# Mutational analysis of an antibody Fv designed against NIF3

The target is NGG1p interacting factor NIF3 from Pseudomonadota, possibly a single domain of it. Its binding site consists mainly of two helices and the adjoining loops.

Target sequence: MGKNETSRYQVVCYVPESHTESVKQAMFAAGAGQFNGYSHCCWQTRGTAQFMPDESANPYIGHQHERSQLTEIKLEIYCDRHCLAEVVQAMKISHPYEVPAFGVFAMVEVD

Starting Fv: VH: QVQLVQSGAEVKETGESLNISCKVSGNSNKYYPISWVRQMPGNGLEWMGRIFLFDSVTNYRPSFQGHVTISADKSTSTAYLQWRSLKASDTAMYYCARYGWYYDSDTGTPQLGAIWGQGTMVTVSS VL: EIVMTQSPLTLPVTPGAPASISCRSSQSDPLELLLNPPDWYLQKPGQSPQLLIYLGSKRASGVPDRFSGSGSGTDFTLKISRVEAEDVGVYYCMQNSSRLDFGQGTRLEIK

Computed backbone of the complex, before any changes:
């Protein structure tokens, strides 16, 4: 008794503005953003990211145990299952942070 | 097609400075960073660090930070690996590599992997 | 930092015999293991490394079909169905993240 396999995903990541275009293009080249005859499909939102690095963090920005805030772009890009690994790797490799913030969300098909 | 061409072999003495280069050419994805990889004689491959050519953002393996400098010249699409004062233990083959997606010229299909420079042998005598 | 542990470190093989090289990742995140299985590279004597397998199981262009990659959890394997003289060299697994984390290498030798 198996469950249906998820065929589509939304990849969400948070990118400094300076690298937003390069990360998007890397993800598109890996197969993201294809939808119904359109390519390079993406939703992005300018926002404020915040975090507080601890002793184990090697922060790109900020200092351990201090709250940091910065402007980042939230990217939301559709991705089929067959290229999911490729897209996530393209995002990570092109991302300026050693440990980028991202999520992969399975999409439920609705008739 | 992306190609990485490195500067020639170097024979140096301890205490000397050195700057070796990796020129990136080709009409392909330029969004991926360039890595430097060391291979000491008879040993395996060690990632040293990486740099994004377009803005020089750099990440180092901690064991190499402070011992070498990775830099770039965006206008020439060239990455550099630099020593202020060479040690005999710096004797090694040094590769640059670009890890990411590229199109294989024979099949036209995308492929994920490292594209390697030819290597720069650095020999440091005392 | 991800540690990739290869075994064996030296692999003498009779020509025509099969060979198997193991690689274990220190990665503990199941999502990372699923989305980011390692590459395999061959470094022939006097040459730069060359890609054999990417994303754990995908054969690079021009690589003979006697090479195959597989994995489950943290354990990954490169297999050569029939070793040929041209296969001599050092094999590396590599975790493809913001860093290039190589295994120690496996030297394949003809005995």
């Amino acid at each position: 008794m198996g469950k249906n396999e998820t065929s589509r995903y939304q990849v969400v990541c948070y990118v400094p503005e300076s690298h937003t275009e390069s990360v998007k293009q890397a993800m598109f080249a890996a197969g993201a953003g294809q939808f119904n005859g359109y390519s390079h499909c993406c939703w992005q939102t300018r926002g404020t990211a915040q975090f507080m690095p601890d002793e184990s963090a090697n922060p790109y920005i900020g200092h351990q145990h201090e709250r940091s805030q910065l402007t980042e772009i939230k990217l939301e890009i559709y991705c089929d299952r067959h290229c999911l690994a490729e897209v996530v790797q393209a995002m990570k490799i092109s991302h300026p942070y050693e440990v980028p913030a991202f999520g992969v969300f399975a999409m439920v098909e609705v008739d | 097609q992306v190609q990485l061409v490195q500067s020639g072999a170097e024979v140096k003495e301890t205490g000397e400075s050195l700057n070796i280069s990796c020129k990136v050419s080709g009409n392909s994805n330029k969004y991926y960073p360039i890595s430097w990889v060391r291979q000491m004689p008879g040993n395996g491959l060690e990632w040293m660090g990486r740099i994004f050519l377009f803005d020089s953002v750099t990440n180092y393996r901690p064991s190499f930070q402070g011992h070498v400098t990775i830099s770039a010249d965006k206008s020439t699409s060239t990455a550099y690996l630099q020593w202020r004062s060479l040690k005999a233990s710096d004797t090694a083959m040094y590769y640059c590599a670009r890890y990411g997606w590229y199109y294989d010229s024979d099949t036209g299909t995308p492929q994920l992997g490292a594209i390697w420079g030819q290597g720069t042998m650095v020999t440091v005598s005392s | 930092e991800i540690v990739m542990t290869q075994s064996p470190l030296t692999l003498p093989v009779t020509p025509g015999a099969p060979a198997s090289i193991s690689c274990r990742s220190s990665q503990s995140d199941p999502l990372e293991l699923l989305l980011n299985p390692p590459d395999w590279y061959l470094q022939k004597p006097g040459q730069s490394p060359q890609l054999l397998i990417y994303l754990g199981s995908k054969r690079a262009s021009g690589v003979p079909d006697r090479f195959s990659g597989s994995g489950s959890g943290t354990d990954f394997t490169l297999k050569i169905s029939r070793v040929e003289a041209e296969d001599v060299g050092v094999y590396y697994c590599m975790q493809n993240s913001s860093r290039l984390d190589f295994g120690q290498g496996t030297r394949l030798e003809i005995k």

All structures and effects on binding described here are computed predictions, not laboratory measurements. Binder residues are labelled HC (heavy chain) or LC (light chain), and unlabelled residues belong to the target. Numbering is sequential along each chain.

## 1. HC T109S

HC Thr109, in CDR-H3, makes no lasting contact with the target. Predicted binding holds with HC T109S, and the parent sequence stays unchanged. Serine makes no lasting contact either, so the missing methyl group probably matters little.

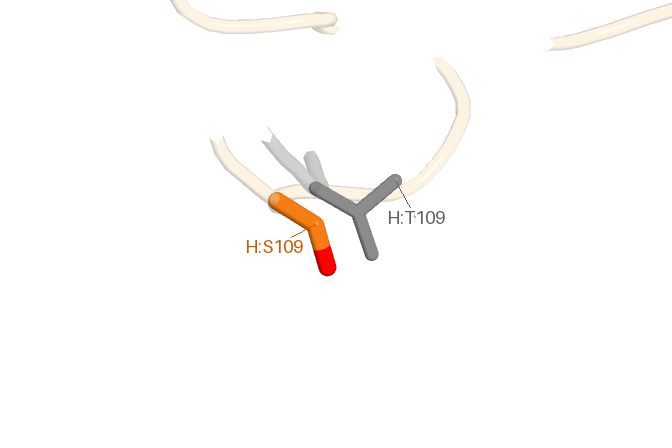
HC T109S, with no target residue near enough to draw; close-ups show the old side chain in gray, the new in orange and target residues in blue. Only one of the repeated predictions is pictured each time, with dashes for its possible hydrogen bonds; some don't hold up in repeat predictions, and the text doesn't count them.

## 2. HC P33K and LC L55R

HC Pro33 (CDR-H1) rests against Ile93, and LC Leu55 (CDR-L2) against Glu86. With both mutations, modelled binding comes out far weaker than for the parent sequence, which is retained. The candidate cannot be placed reliably on the target. Long, charged side chains may disrupt close packing here, but neither mutation can be singled out.

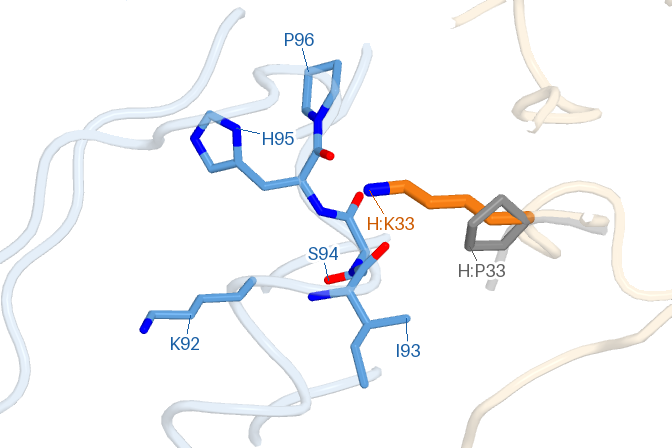
HC P33K, overlaid on the parent's pose, with target residues Lys92 to Pro96.

## 3. HC F54H

HC Phe54 (CDR-H2) lies against His19. HC F54H is expected to leave binding on par with the parent sequence and is not adopted. Histidine keeps the His19 contact and hydrogen-bonds to the Ser18 backbone, suggesting that a polar ring serves about as well as a nonpolar one.

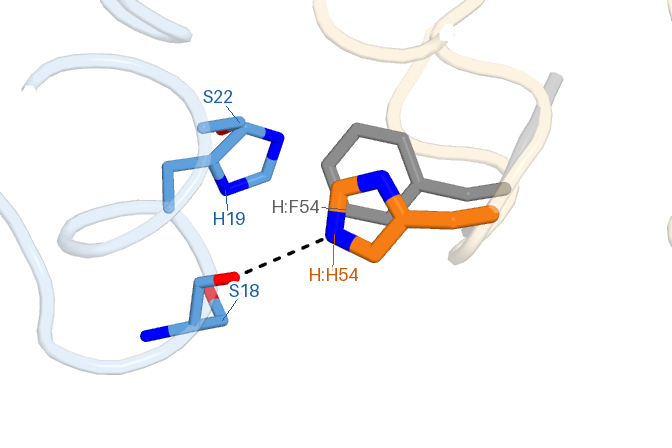
HC F54H with target Ser18, His19 and Ser22.

## 4. HC W101K

HC Trp101 (CDR-H3) spans the helices, touching Ala30 and Glu86. The prediction flags HC W101K for a large possible affinity loss, and it is dropped. No reliable binding arrangement emerges. Although lysine could in principle pair with Glu86, it probably cannot replace a broad ring's packing.

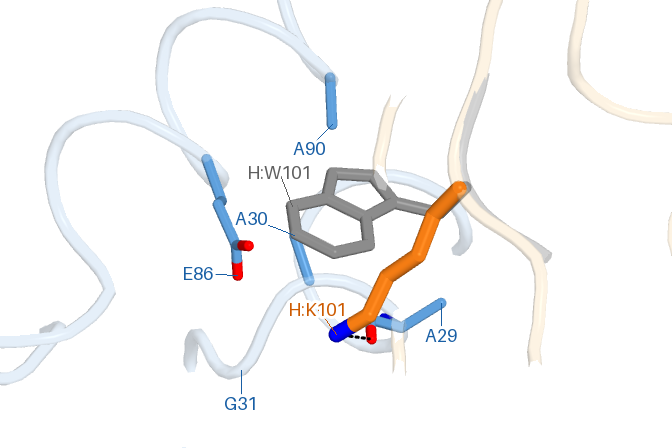
HC W101K with target Ala29, Ala30, Glu86 and Ala90.

## 5. HC Y32D and LC L35F

HC Tyr32 (CDR-H1) contacts Ala26, Ile93 and Ser94, while LC Leu35 (CDR-L1) covers Leu84, Ala85 and Val88. Predicted binding worsens sharply with this pair, so the parent sequence stands. The candidate's position on the target is uncertain. A charge on a largely nonpolar patch, crowding by phenylalanine, or both could be responsible.

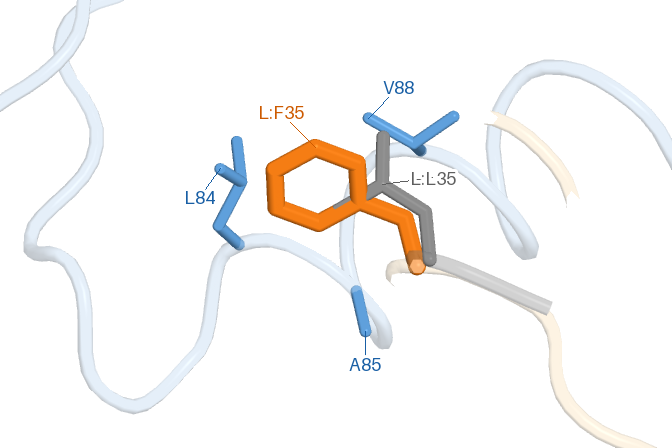
LC L35F, overlaid on the parent's pose, with target Leu84, Ala85 and Val88.

## 6. HC K30D and HC W101Y

HC Lys30 (CDR-H1) has no consistent target partner, whereas HC Trp101 touches Ala30 and Glu86. With these mutations, computed binding comes out stronger, and the candidate becomes the parent sequence. HC Tyr101 keeps the tryptophan's contacts and adds Ala29, while HC Asp30 remains unengaged. Given the lysine result, HC position 101 seems to suit an aromatic ring, although the charge reversal at HC position 30 may also contribute.

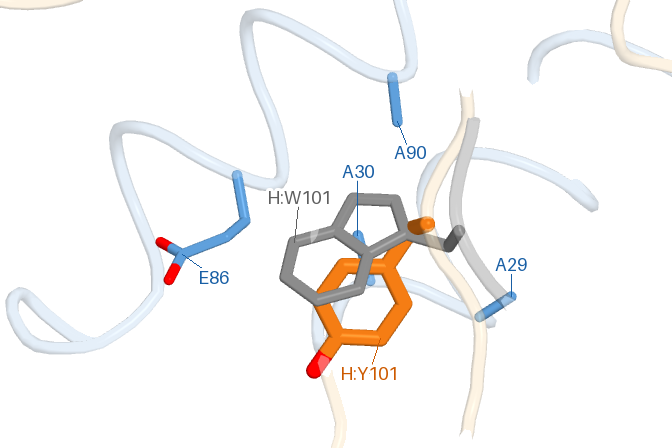
HC W101Y with target Ala29, Ala30, Glu86 and Ala90.

## 7. LC N96L

LC Asn96 (CDR-L3) only grazes Gln89 and Ile93. LC N96L is predicted to make the binder superior to the parent sequence and is carried forward. Leucine settles against both residues, plausibly because its nonpolar surface better matches Ile93 and the methylene groups of Gln89. The LC Leu35 backbone gains a hydrogen bond to Gln89, while LC Ser98 loses its bond to the Glu98 backbone.

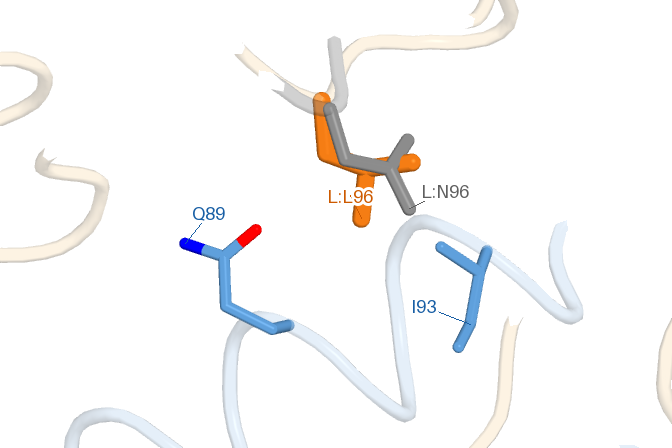
LC N96L with target Gln89 and Ile93.

## 8. HC Y32Q

HC Tyr32 now sits against Ala26 and Ile93. HC Y32Q is flagged for a large predicted affinity loss and is discarded. Glutamine holds no steady contact, suggesting that this nonpolar patch needs the ring, which also fits the earlier candidate containing HC Y32D.

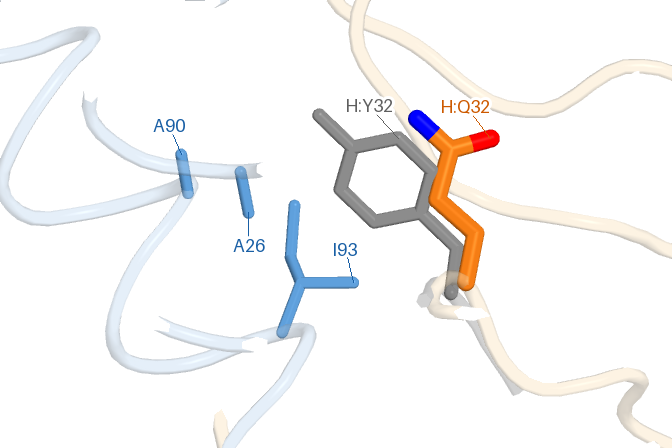
HC Y32Q with target Ala26, Ala90 and Ile93.

## 9. HC F54Y and LC S98R

In this parent, HC Phe54 just brushes Ser18, and LC Ser98 (CDR-L3) lies against Glu98. Modelled binding worsens with the pair, and neither mutation is kept. HC Tyr54 remains marginal, while LC Arg98 adds a salt bridge to Glu98. These contacts do not explain the decline.

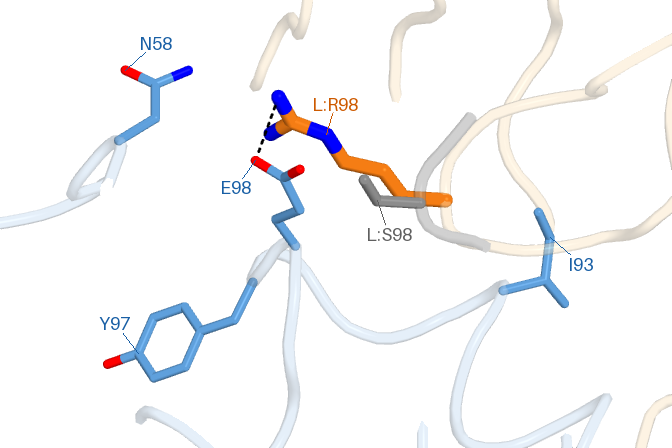
LC S98R with target Asn58, Ile93, Tyr97 and Glu98.

## 10. HC F52S

HC Phe52 (CDR-H2) nestles among His19, Ser94 and Pro96. With HC F52S, predicted binding comes out far weaker, so phenylalanine stays. Serine loses these contacts, probably because it is too short to fill the space.

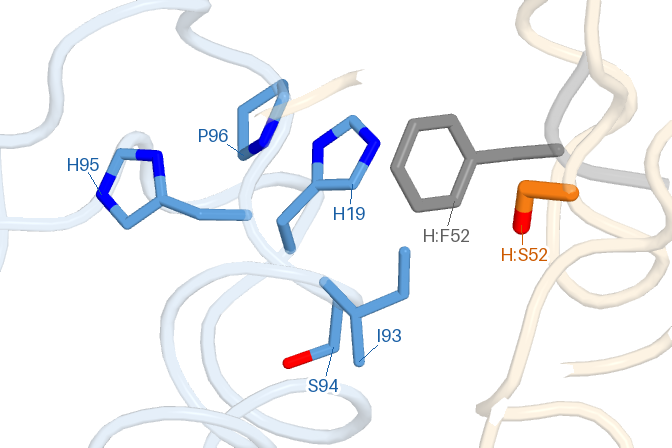
HC F52S with target His19 and Ile93 to Pro96.

## 11. HC Y99V

HC Tyr99 (CDR-H3) leans on Ile93. In computed binding, HC Y99V makes the candidate superior, and it becomes the parent sequence. Valine scarcely reaches Ile93, but hydrogen bonds appear from HC Asp55 to His19, HC Asn59 to the Pro96 backbone and HC Tyr101 to Gln89. Some contacts lapse, including the LC Leu35 bond to Gln89. The smaller side chain may let the surrounding loops seat better.

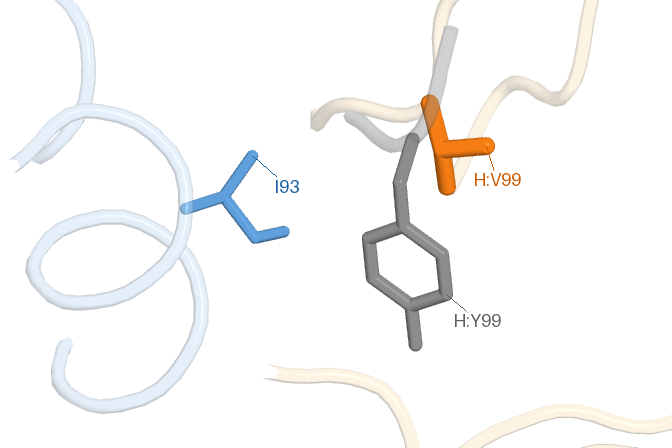
HC Y99V with target Ile93.

## 12. HC F52V

HC Phe52 still touches His19, Ser94 and Pro96. The prediction flags a possible affinity loss for HC F52V, which is not adopted. Valine merely skims Ser22, and HC Tyr101 loses its bond to Gln89. Together with the serine result, this suggests that hydrophobicity alone cannot replace the ring's reach.

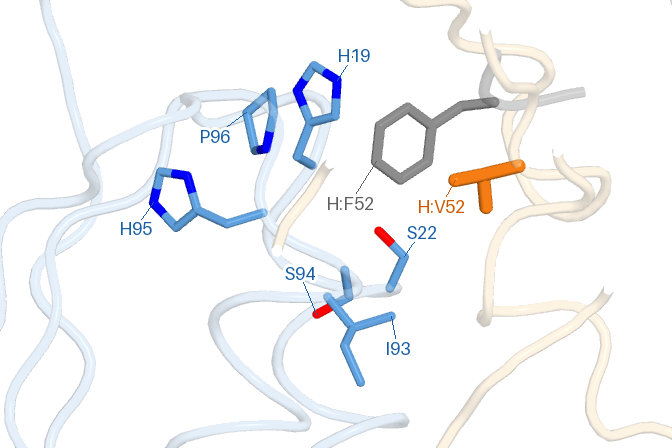
HC F52V with target His19, Ser22 and Ile93 to Pro96.

## 13. HC R50Y and LC L55V

HC Arg50 (CDR-H2) hydrogen-bonds to the backbone of Ile93 and His95, while LC Leu55 contacts Ala85 and Glu86. Predicted binding worsens with these mutations, leaving the parent sequence in place. HC Tyr50 bonds to the Pro96 backbone instead, and HC Asp55 and HC Asn59 lose their hydrogen bonds. LC Val55 keeps leucine's partners and adds Gln89. The disturbed polar network is a plausible cause, although neither mutation is tested alone.

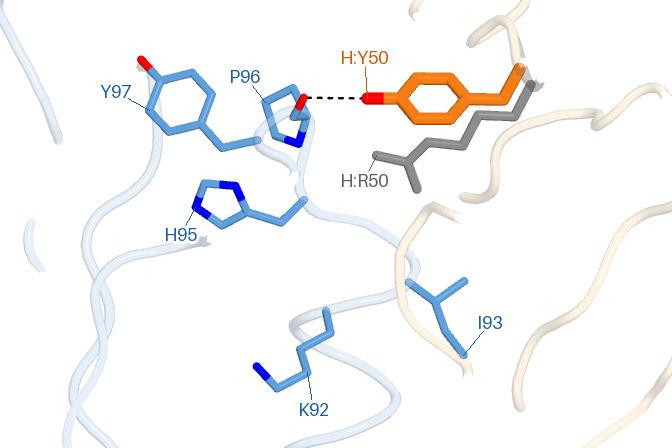
HC R50Y with target Lys92, Ile93, His95, Pro96 and Tyr97.

## 14. LC E32W

LC Glu32 (CDR-L1) forms a salt bridge with Lys92. With LC E32W, modelled binding comes out about equal to that of the parent sequence, which is retained. Tryptophan hardly touches Lys92, so the salt bridge appears dispensable.

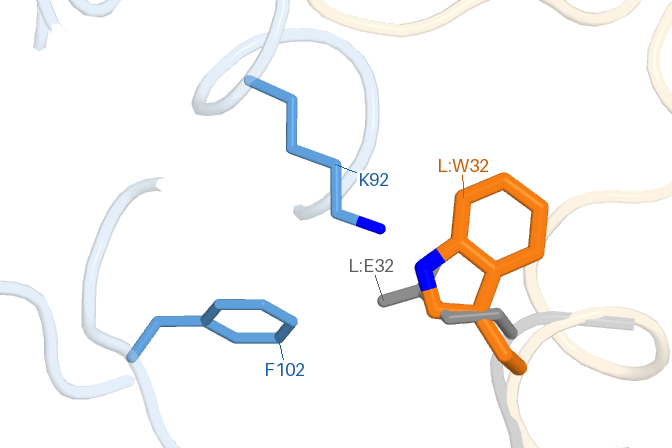
LC E32W with target Lys92 and Phe102.

## Final design and target preferences

The best design carries HC K30D, HC Y99V, HC W101Y and LC N96L. It is predicted to bind far better than the starting Fv, with a confidently modelled interface.

Final Fv: VH: QVQLVQSGAEVKETGESLNISCKVSGNSNDYYPISWVRQMPGNGLEWMGRIFLFDSVTNYRPSFQGHVTISADKSTSTAYLQWRSLKASDTAMYYCARVGYYYDSDTGTPQLGAIWGQGTMVTVSS VL: EIVMTQSPLTLPVTPGAPASISCRSSQSDPLELLLNPPDWYLQKPGQSPQLLIYLGSKRASGVPDRFSGSGSGTDFTLKISRVEAEDVGVYYCMQLSSRLDFGQGTRLEIK

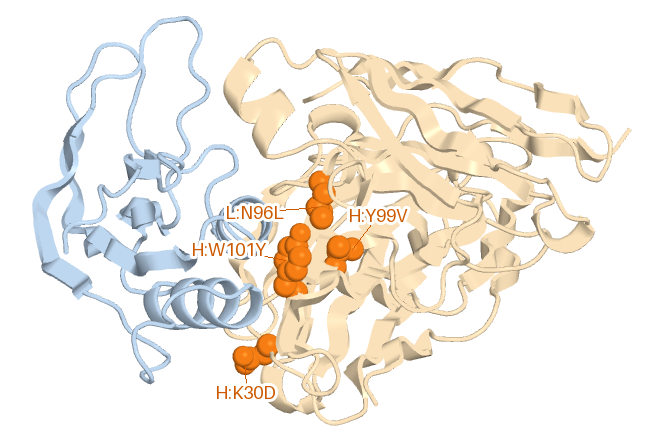
The final complex, with the target in pale blue, the binder in pale orange and mutated side chains as orange spheres.

The predictions favor aromatic side chains at the core: HC Tyr32 on Ala26 and Ile93, HC Phe52 among His19, Ser94 and Pro96, and HC Tyr101 across the helices. Near Ile93, they prefer nonpolar leucine at LC position 96 and compact valine at HC position 99. Hydrogen bonds from HC Arg50, HC Asp55 and HC Asn59 appear worth preserving, whereas HC positions 54 and 109 and LC position 32 tolerate the single mutations tried.

The predictions disfavor small or flexible polar replacements for the core rings. Added charges at contact positions also warrant caution, since every candidate introducing one is computed to bind worse, even when a salt bridge forms.